Client: Which surface does my nanobody cover on this Knr4/Smi1-like domain-containing protein from Bacillales?

Target: MKLKQLFQNKKVLFTGGVELSEVEKAEKELSVSFPEDYKELLIEYGAISVGSHEISALGVEGDLNVVELTKEEREFAPNNELQEYIVIQNLGIEGLLIVLDSEGNVYEYVNGKFKKIYKDFYSYLKMEICV

Starting nanobody: QVQLQESGGGLVQAGGSLRLSCAASGNTSSIYAMGWYRQAPGKEREFVAAIFKSGKTAYADSVKGRFTISRDNAKNTVYLQMNSLKPEDTAVYYCASDDTGYWGQGTQVTVSS

Predicted complex (target, then binder):
Amino acid sequence: MKLKQLFQNKKVLFTGGVELSEVEKAEKELSVSFPEDYKELLIEYGAISVGSHEISALGVEGDLNVVELTKEEREFAPNNELQEYIVIQNLGIEGLLIVLDSEGNVYEYVNGKFKKIYKDFYSYLKMEICV
Amino acid sequence: QVQLQESGGGLVQAGGSLRLSCAASGNTSSIYAMGWYRQAPGKEREFVAAIFKSGKTAYADSVKGRFTISRDNAKNTVYLQMNSLKPEDTAVYYCASDDTGYWGQGTQVTVSS
């Protein structure tokens, strides 16, 4: 598991993972296939805190729940443009979000603009979160 | 670096209450989230509750509605108020943060039936 190696020397607080069936229910509810590396987080760790970063997952309620967070942000987004994305983090800076697509691309999203920043969730964690 | 010190455990009758404390000391400026985990004999350590930098809280399903986590940022201290305790809550309770690489010695909670 790639995430285990990434967290091995890092101080990570995590809420605990969920069963695969719960992940599949979330995928159905959001109509998005989750990338495999993000599923690893959901199953093995749950929501995490590393440094100042909080990553949403399952097995918790509110803005740390990726389904609840994604649905909330979809309601605010113009032109239904977040319908094929999941929102994994709200950075709290002028509406800046971190979102994933079904292929695992990581984007910064703000004001209707997507900026691809990483090719997969693992790279985002390695380069931005677990530095 | 950062040191975490748990306190407040003890022996209590089922239905009773305890309040655990976890005080952080040292270079605490890099602590953003703190939480509690527990380990019963013969079982794996499990998540109990956490409070995040944003003020968001998370609870394990087994304790939701009975346990409340809170934080006093001025004291760098996190509290776990445990109400309606059950024998199944018997465990060593460990404090953790997102800046420490080790668990403390923990504090024993024993709930008698």

Consultant: Mostly loops and strands: the target's stretch around F14 and T15, a patch from S49 to E54, and the loop from V60 to L64, which includes the acidic E61 and D63. Numbering is sequential along each chain, with no antibody scheme. Every structure and binding effect here is computed from modelled interfaces, and none is measured.

Client: Binder A58 in CDR2 rests against target V60, and D99 in CDR3 grazes target K11. I only have budget for mutants that improve binding. Does A58S+D99E qualify?

Consultant: It doesn't; predicted binding goes down, and the mutant has no reliable pose. A hydroxyl may suit the nonpolar V60 poorly, but either replacement could be responsible.

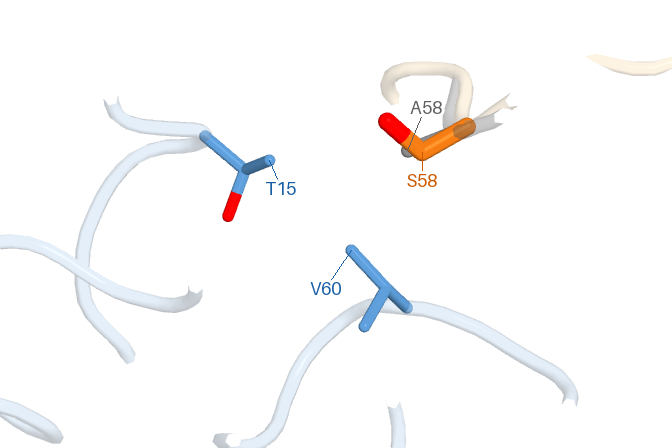
A58S laid onto the earlier pose near target T15 and V60, with the old side chain gray, the new one orange and target residues blue. Only one of the repeated predictions is pictured each time, with dashes for its possible hydrogen bonds; only those that persist from model to model count as bonds in the text.

Client: Binder T100 in CDR3 only brushes target K11. Would T100S help or hurt the interaction?

Consultant: Neither, really, in the prediction. Serine brushes K11 just as lightly, so threonine's extra methyl group seems to contribute little.

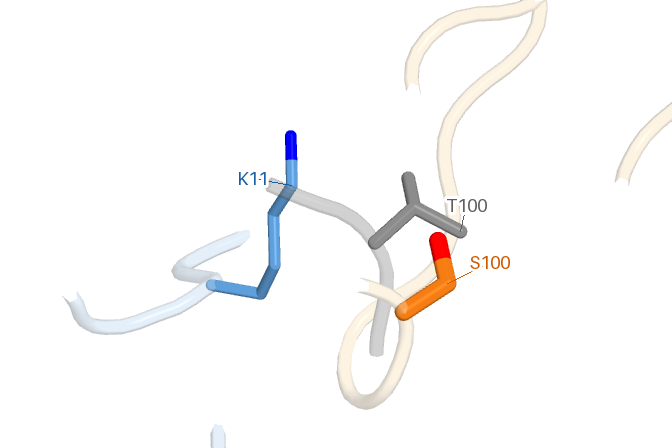
T100S beside target K11.

Client: Binder S54 in CDR2 hydrogen-bonds to target E54 through both backbone and side chain. Should I expect S54F to boost binding?

Consultant: No, expect essentially no change. Phenylalanine makes no lasting contact with the target, which suggests the serine's bonds are dispensable, perhaps because binder F52 and K56 also engage E54.

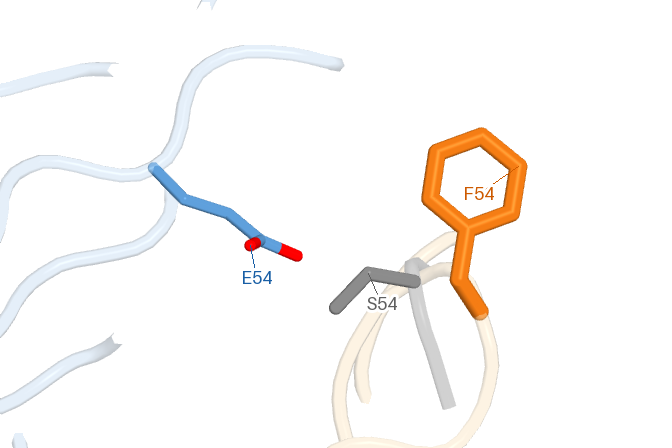
S54F beside target E54.

Client: Binder D98 in CDR3 lies against target S49 and hydrogen-bonds to it. Is D98L harmful or helpful to the complex?

Consultant: Harmful, by the prediction, and no dependable pose emerges. Leucine is similar in shape but cannot hydrogen-bond through its side chain, so this spot may prefer a polar group.

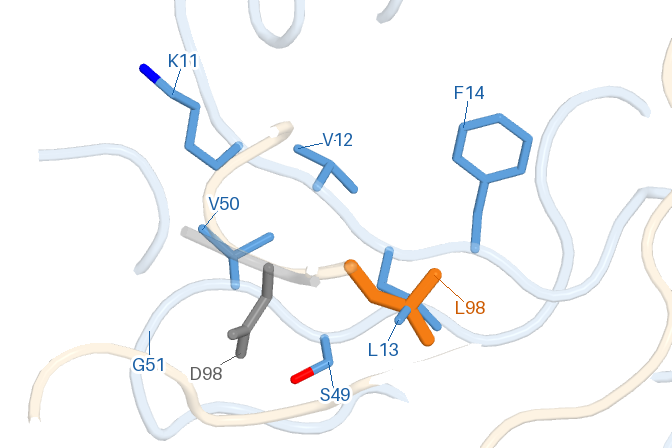
D98L laid onto the earlier pose, with target K11 to F14 and S49 to G51.

Client: Back to binder S54 and its bonds to target E54. Does S54H earn a place in my budget?

Consultant: It doesn't; predicted binding is flat. Histidine could in principle bond to a glutamate, but it holds no stable contact. Two different rings are tolerated here, and neither adds anything.

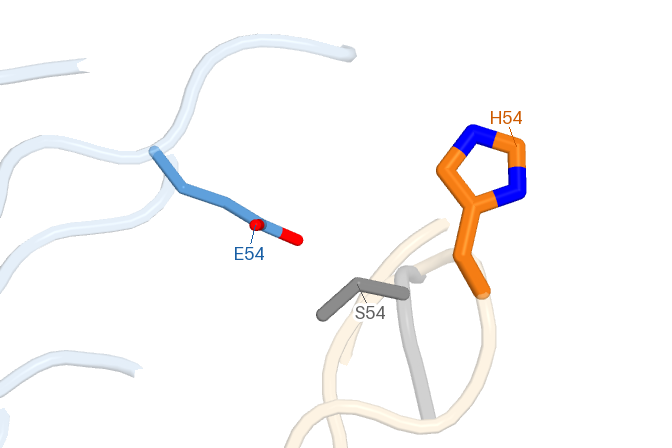
S54H beside target E54.

Client: Binder A33 in CDR1 lightly touches target L13 and S49. Would A33Y help or hurt?

Consultant: Hurt, the prediction says, and the mutant's placement is uncertain. A light touch need not mean spare room: the tyrosine ring may be too large to fit between the proteins.

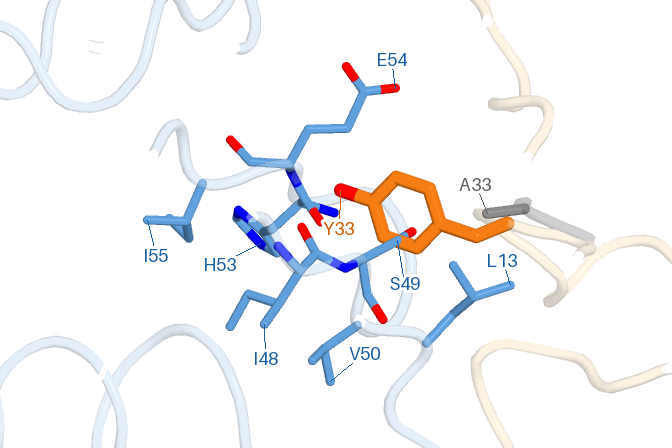
A33Y laid onto the earlier pose, with target L13, S49, E54 and neighbours.

Client: Binder A50 in CDR2 just reaches target L13. Should I expect a boost from A50R?

Consultant: No, expect a decline, with no trustworthy pose. A long, charged side chain next to a leucine probably crowds the interface and is costly to shield from water.

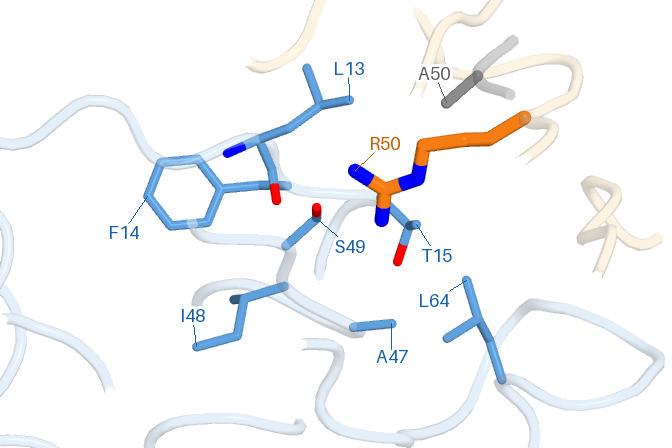
A50R with target L13, F14, T15, S49 and neighbours.

Client: Binder G101 in CDR3 has only a glancing contact with target K11. Is G101E harmful or helpful?

Consultant: Neither; it is predicted to be roughly neutral. The glutamate lies against K11, but no salt bridge appears. Opposite charges in proximity are evidently not enough here.

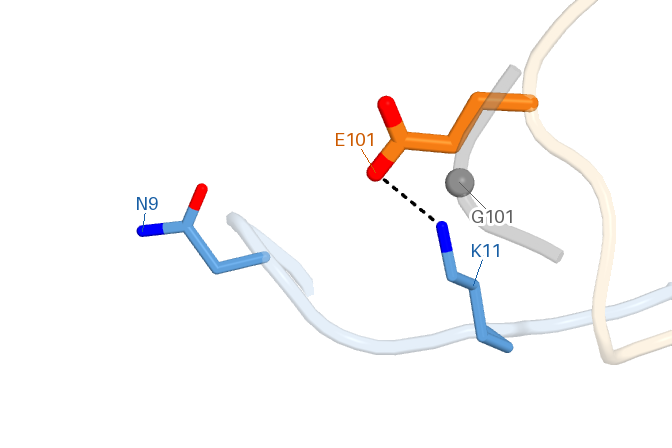
G101E with target N9 and K11.

Client: Binder Y59 in CDR2 hardly touches target G59. Is Y59W worth my budget?

Consultant: It is; predicted binding goes up a great deal. The tryptophan lies against target E61 and G62, and its backbone bonds to that of E61. Binder T57 gains a backbone bond with target D63, K56 bonds to the backbone of target N90, and F47 reaches target V60. Some contacts go, including binder D98's bond to target S49, so that bond is not essential. The broader ring probably seats CDR2 along the target loop, where glycine leaves the backbone accessible. This mutant becomes the running best.

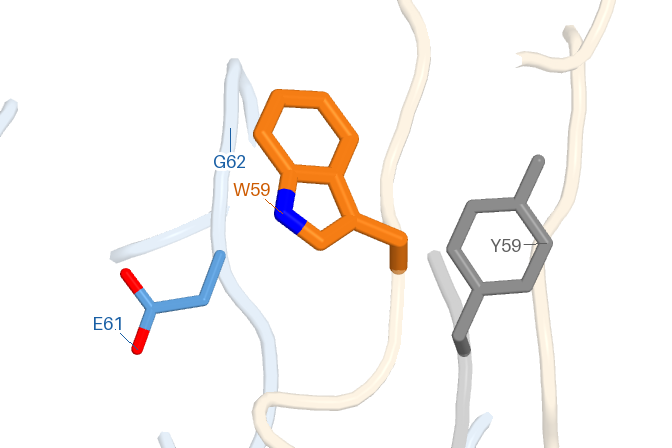
Y59W with target E61 and G62.

Client: In the running best, binder Y32 in CDR1 covers target G51 and S52, while A58 now contacts target L64. Would Y32S+A58N help or hurt?

Consultant: Hurt, as modelled, and the pose shifts. S32 hydrogen-bonds to target S49 and E54, and N58 to the backbone of target F14. However, binder Y37 trades the F14 backbone for that of V12, and F47 leaves target T15 and V60. The new polar bonds apparently don't make up for the original fit, though neither replacement can be singled out.

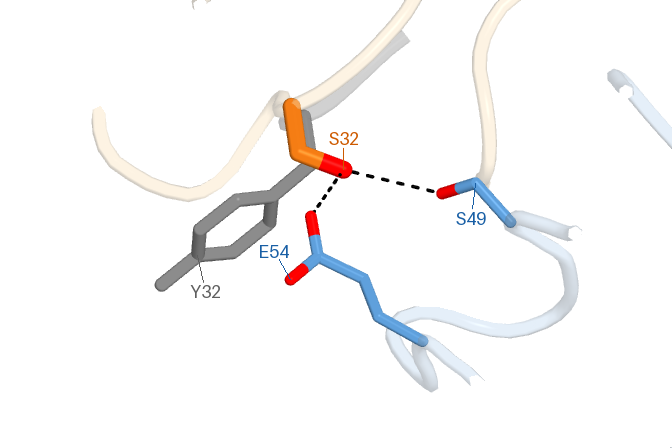
Y32S with target S49 and E54, the old binder laid onto the new pose.

Client: Binder K53 in CDR2 currently has no persistent target contact, and D99 forms a salt bridge with target K11. Should I expect K53W+D99P to boost binding?

Consultant: Yes, a boost is predicted. W53 rests on target S52 and its backbone bonds to target E54, while P99 sits against target F14. Binder F52 also picks up target L13. Added packing plausibly outweighs the lost salt bridge, and proline may stiffen CDR3, but the credit belongs to the pair. Both carry forward with Y59W as the running best.

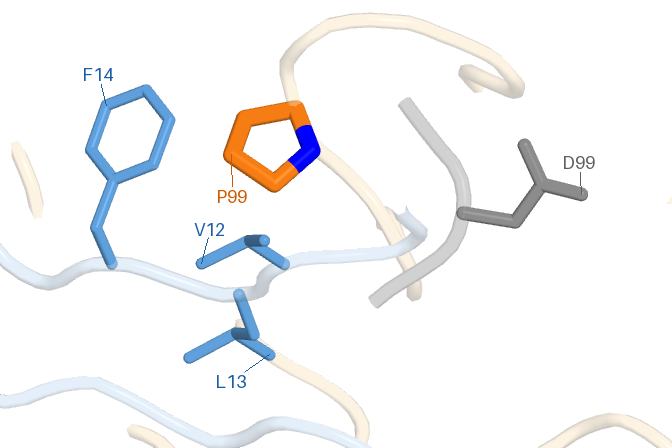
D99P with target V12, L13 and F14, the old binder laid onto the new pose.

Client: Binder W59 lies on target E61 and G62, and P99 on target F14. Is W59Y+P99V harmful or helpful?

Consultant: Harmful, and by a wide predicted margin. Tyrosine keeps the backbone bond to E61 but loses the packing on that loop. Valine merely skims target K11, and binder T100 loses F14 as well. The drop fits the earlier advantage of tryptophan at 59, but how much comes from losing proline is unresolved.

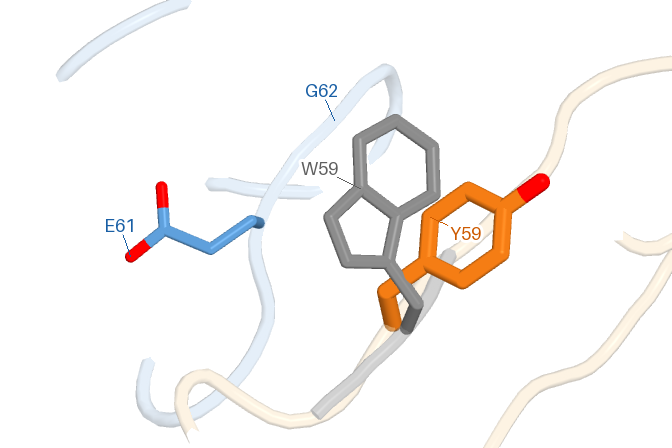
W59Y with target E61 and G62.

Client: Binder K56 in CDR2 makes a salt bridge with target E54 and lies against target D63. Does K56I qualify for my budget?

Consultant: It doesn't; predicted binding falls sharply. Isoleucine contacts target L64 instead, and binder W53 loses its backbone bond to E54. A positive charge between two acidic residues seems worth much more than a hydrophobic contact.

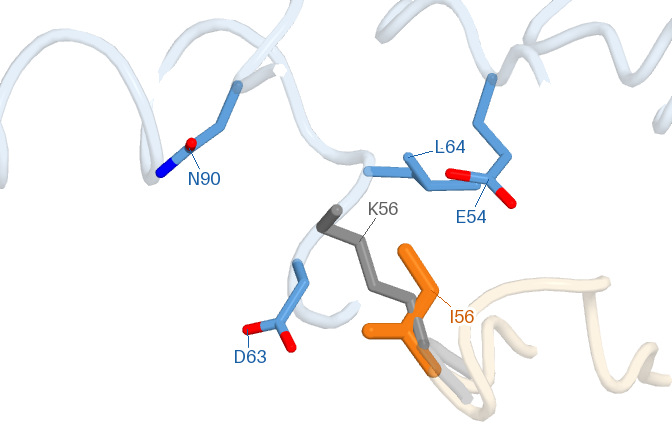
K56I with target E54, D63, L64 and N90.

Client: Binder T100 rests on target F14 in the running best. Would T100R help or hurt?

Consultant: Help, according to the prediction. Arginine hydrogen-bonds to the backbones of target F7 and K10 and lies across F7, V12 and F14. Binder D98 also gains a bond to the target's V12 backbone. Arginine's long stem can cover nonpolar side chains while its tip reaches backbone carbonyls, a reach that threonine and serine lack. That probably explains the gain, and T100R joins the running best.

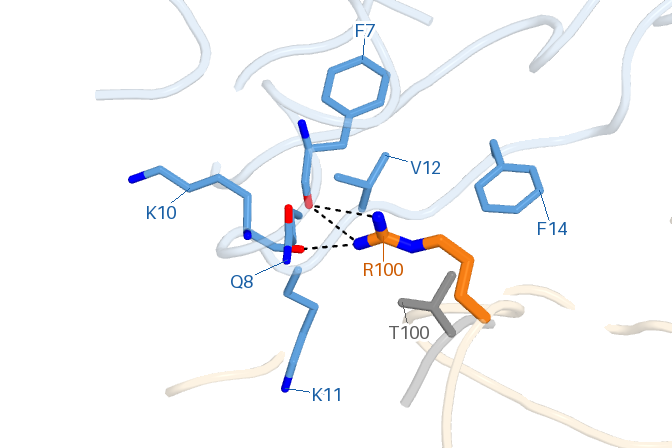
T100R with target F7, K10, V12, F14 and neighbours.

Client: Binder S97 in CDR3 is in faint contact with target K11, V12 and L13. Should I expect S97I to boost binding?

Consultant: No, expect it to stay about level. Isoleucine settles against K11, but as with G101E, extra contact with that lysine seems to bring little.

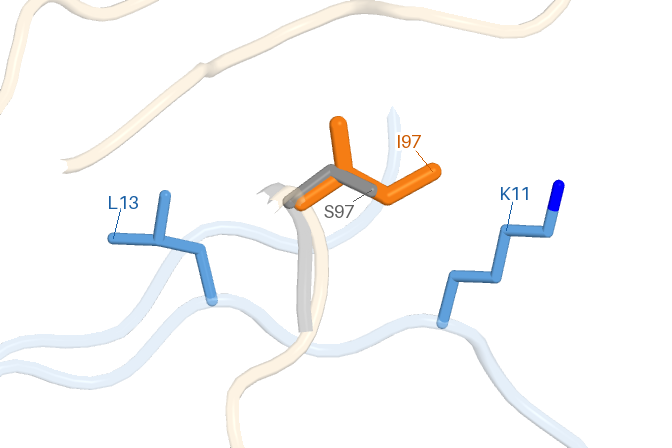
S97I with target K11 and L13.

Client: Binder K56 pairs with target E54, touches D63 and bonds to the backbone of N90. Is K56T harmful or helpful?

Consultant: Harmful, in the prediction. Threonine contacts target L64 instead, binder T57 loses its bonds to target D63, and W59 comes off target G62. A short polar side chain fares poorly, as the nonpolar one did, so lysine's length and charge both plausibly matter.

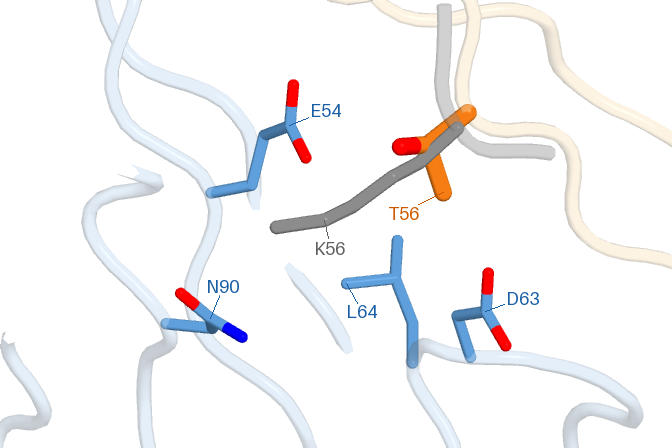
K56T with target E54, D63, L64 and N90.

Client: Which design comes out best overall?

Consultant: The one carrying K53W+Y59W+D99P+T100R. Its predicted binding is far better than the start's, and its interface is modelled with confidence.

Final nanobody: QVQLQESGGGLVQAGGSLRLSCAASGNTSSIYAMGWYRQAPGKEREFVAAIFWSGKTAWADSVKGRFTISRDNAKNTVYLQMNSLKPEDTAVYYCASDPRGYWGQGTQVTVSS

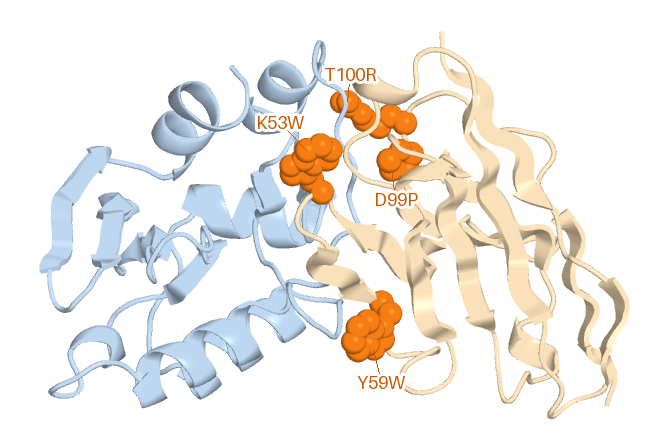
The whole final complex, target pale blue and binder pale orange, with side chains that differ from the start as orange spheres.

Client: So what does this target want from a binder?

Consultant: Along the target's acidic patch, the predictions favor a broad tryptophan at binder 59 against E61 and G62, and a long, positive lysine at 56 beside E54 and D63. Backbone bonds from binder 57 and 59 support them, as does a salt bridge from binder K64 to target E61.

On the target's nonpolar stretch, they favor arginine at binder 100, spanning F7, V12 and F14 and bonding to backbone, with a polar aspartate at 98. Proline at binder 99, against target L13 and F14, and tryptophan at 53, against target S52, are supported as a pair. Binder Y32, Y37, F47 and F52 supply further aromatic contacts, though none is tested alone.

The predictions disfavor bulky replacements for binder A33 and A50, which sit against target L13, as well as leucine at 98 and shorter, uncharged residues at 56. Both mutants with a polar residue at 58 fare worse, although each carries another replacement. Rings at binder 54 and extra contact with target K11 from 97 or 101 bring no predicted gain.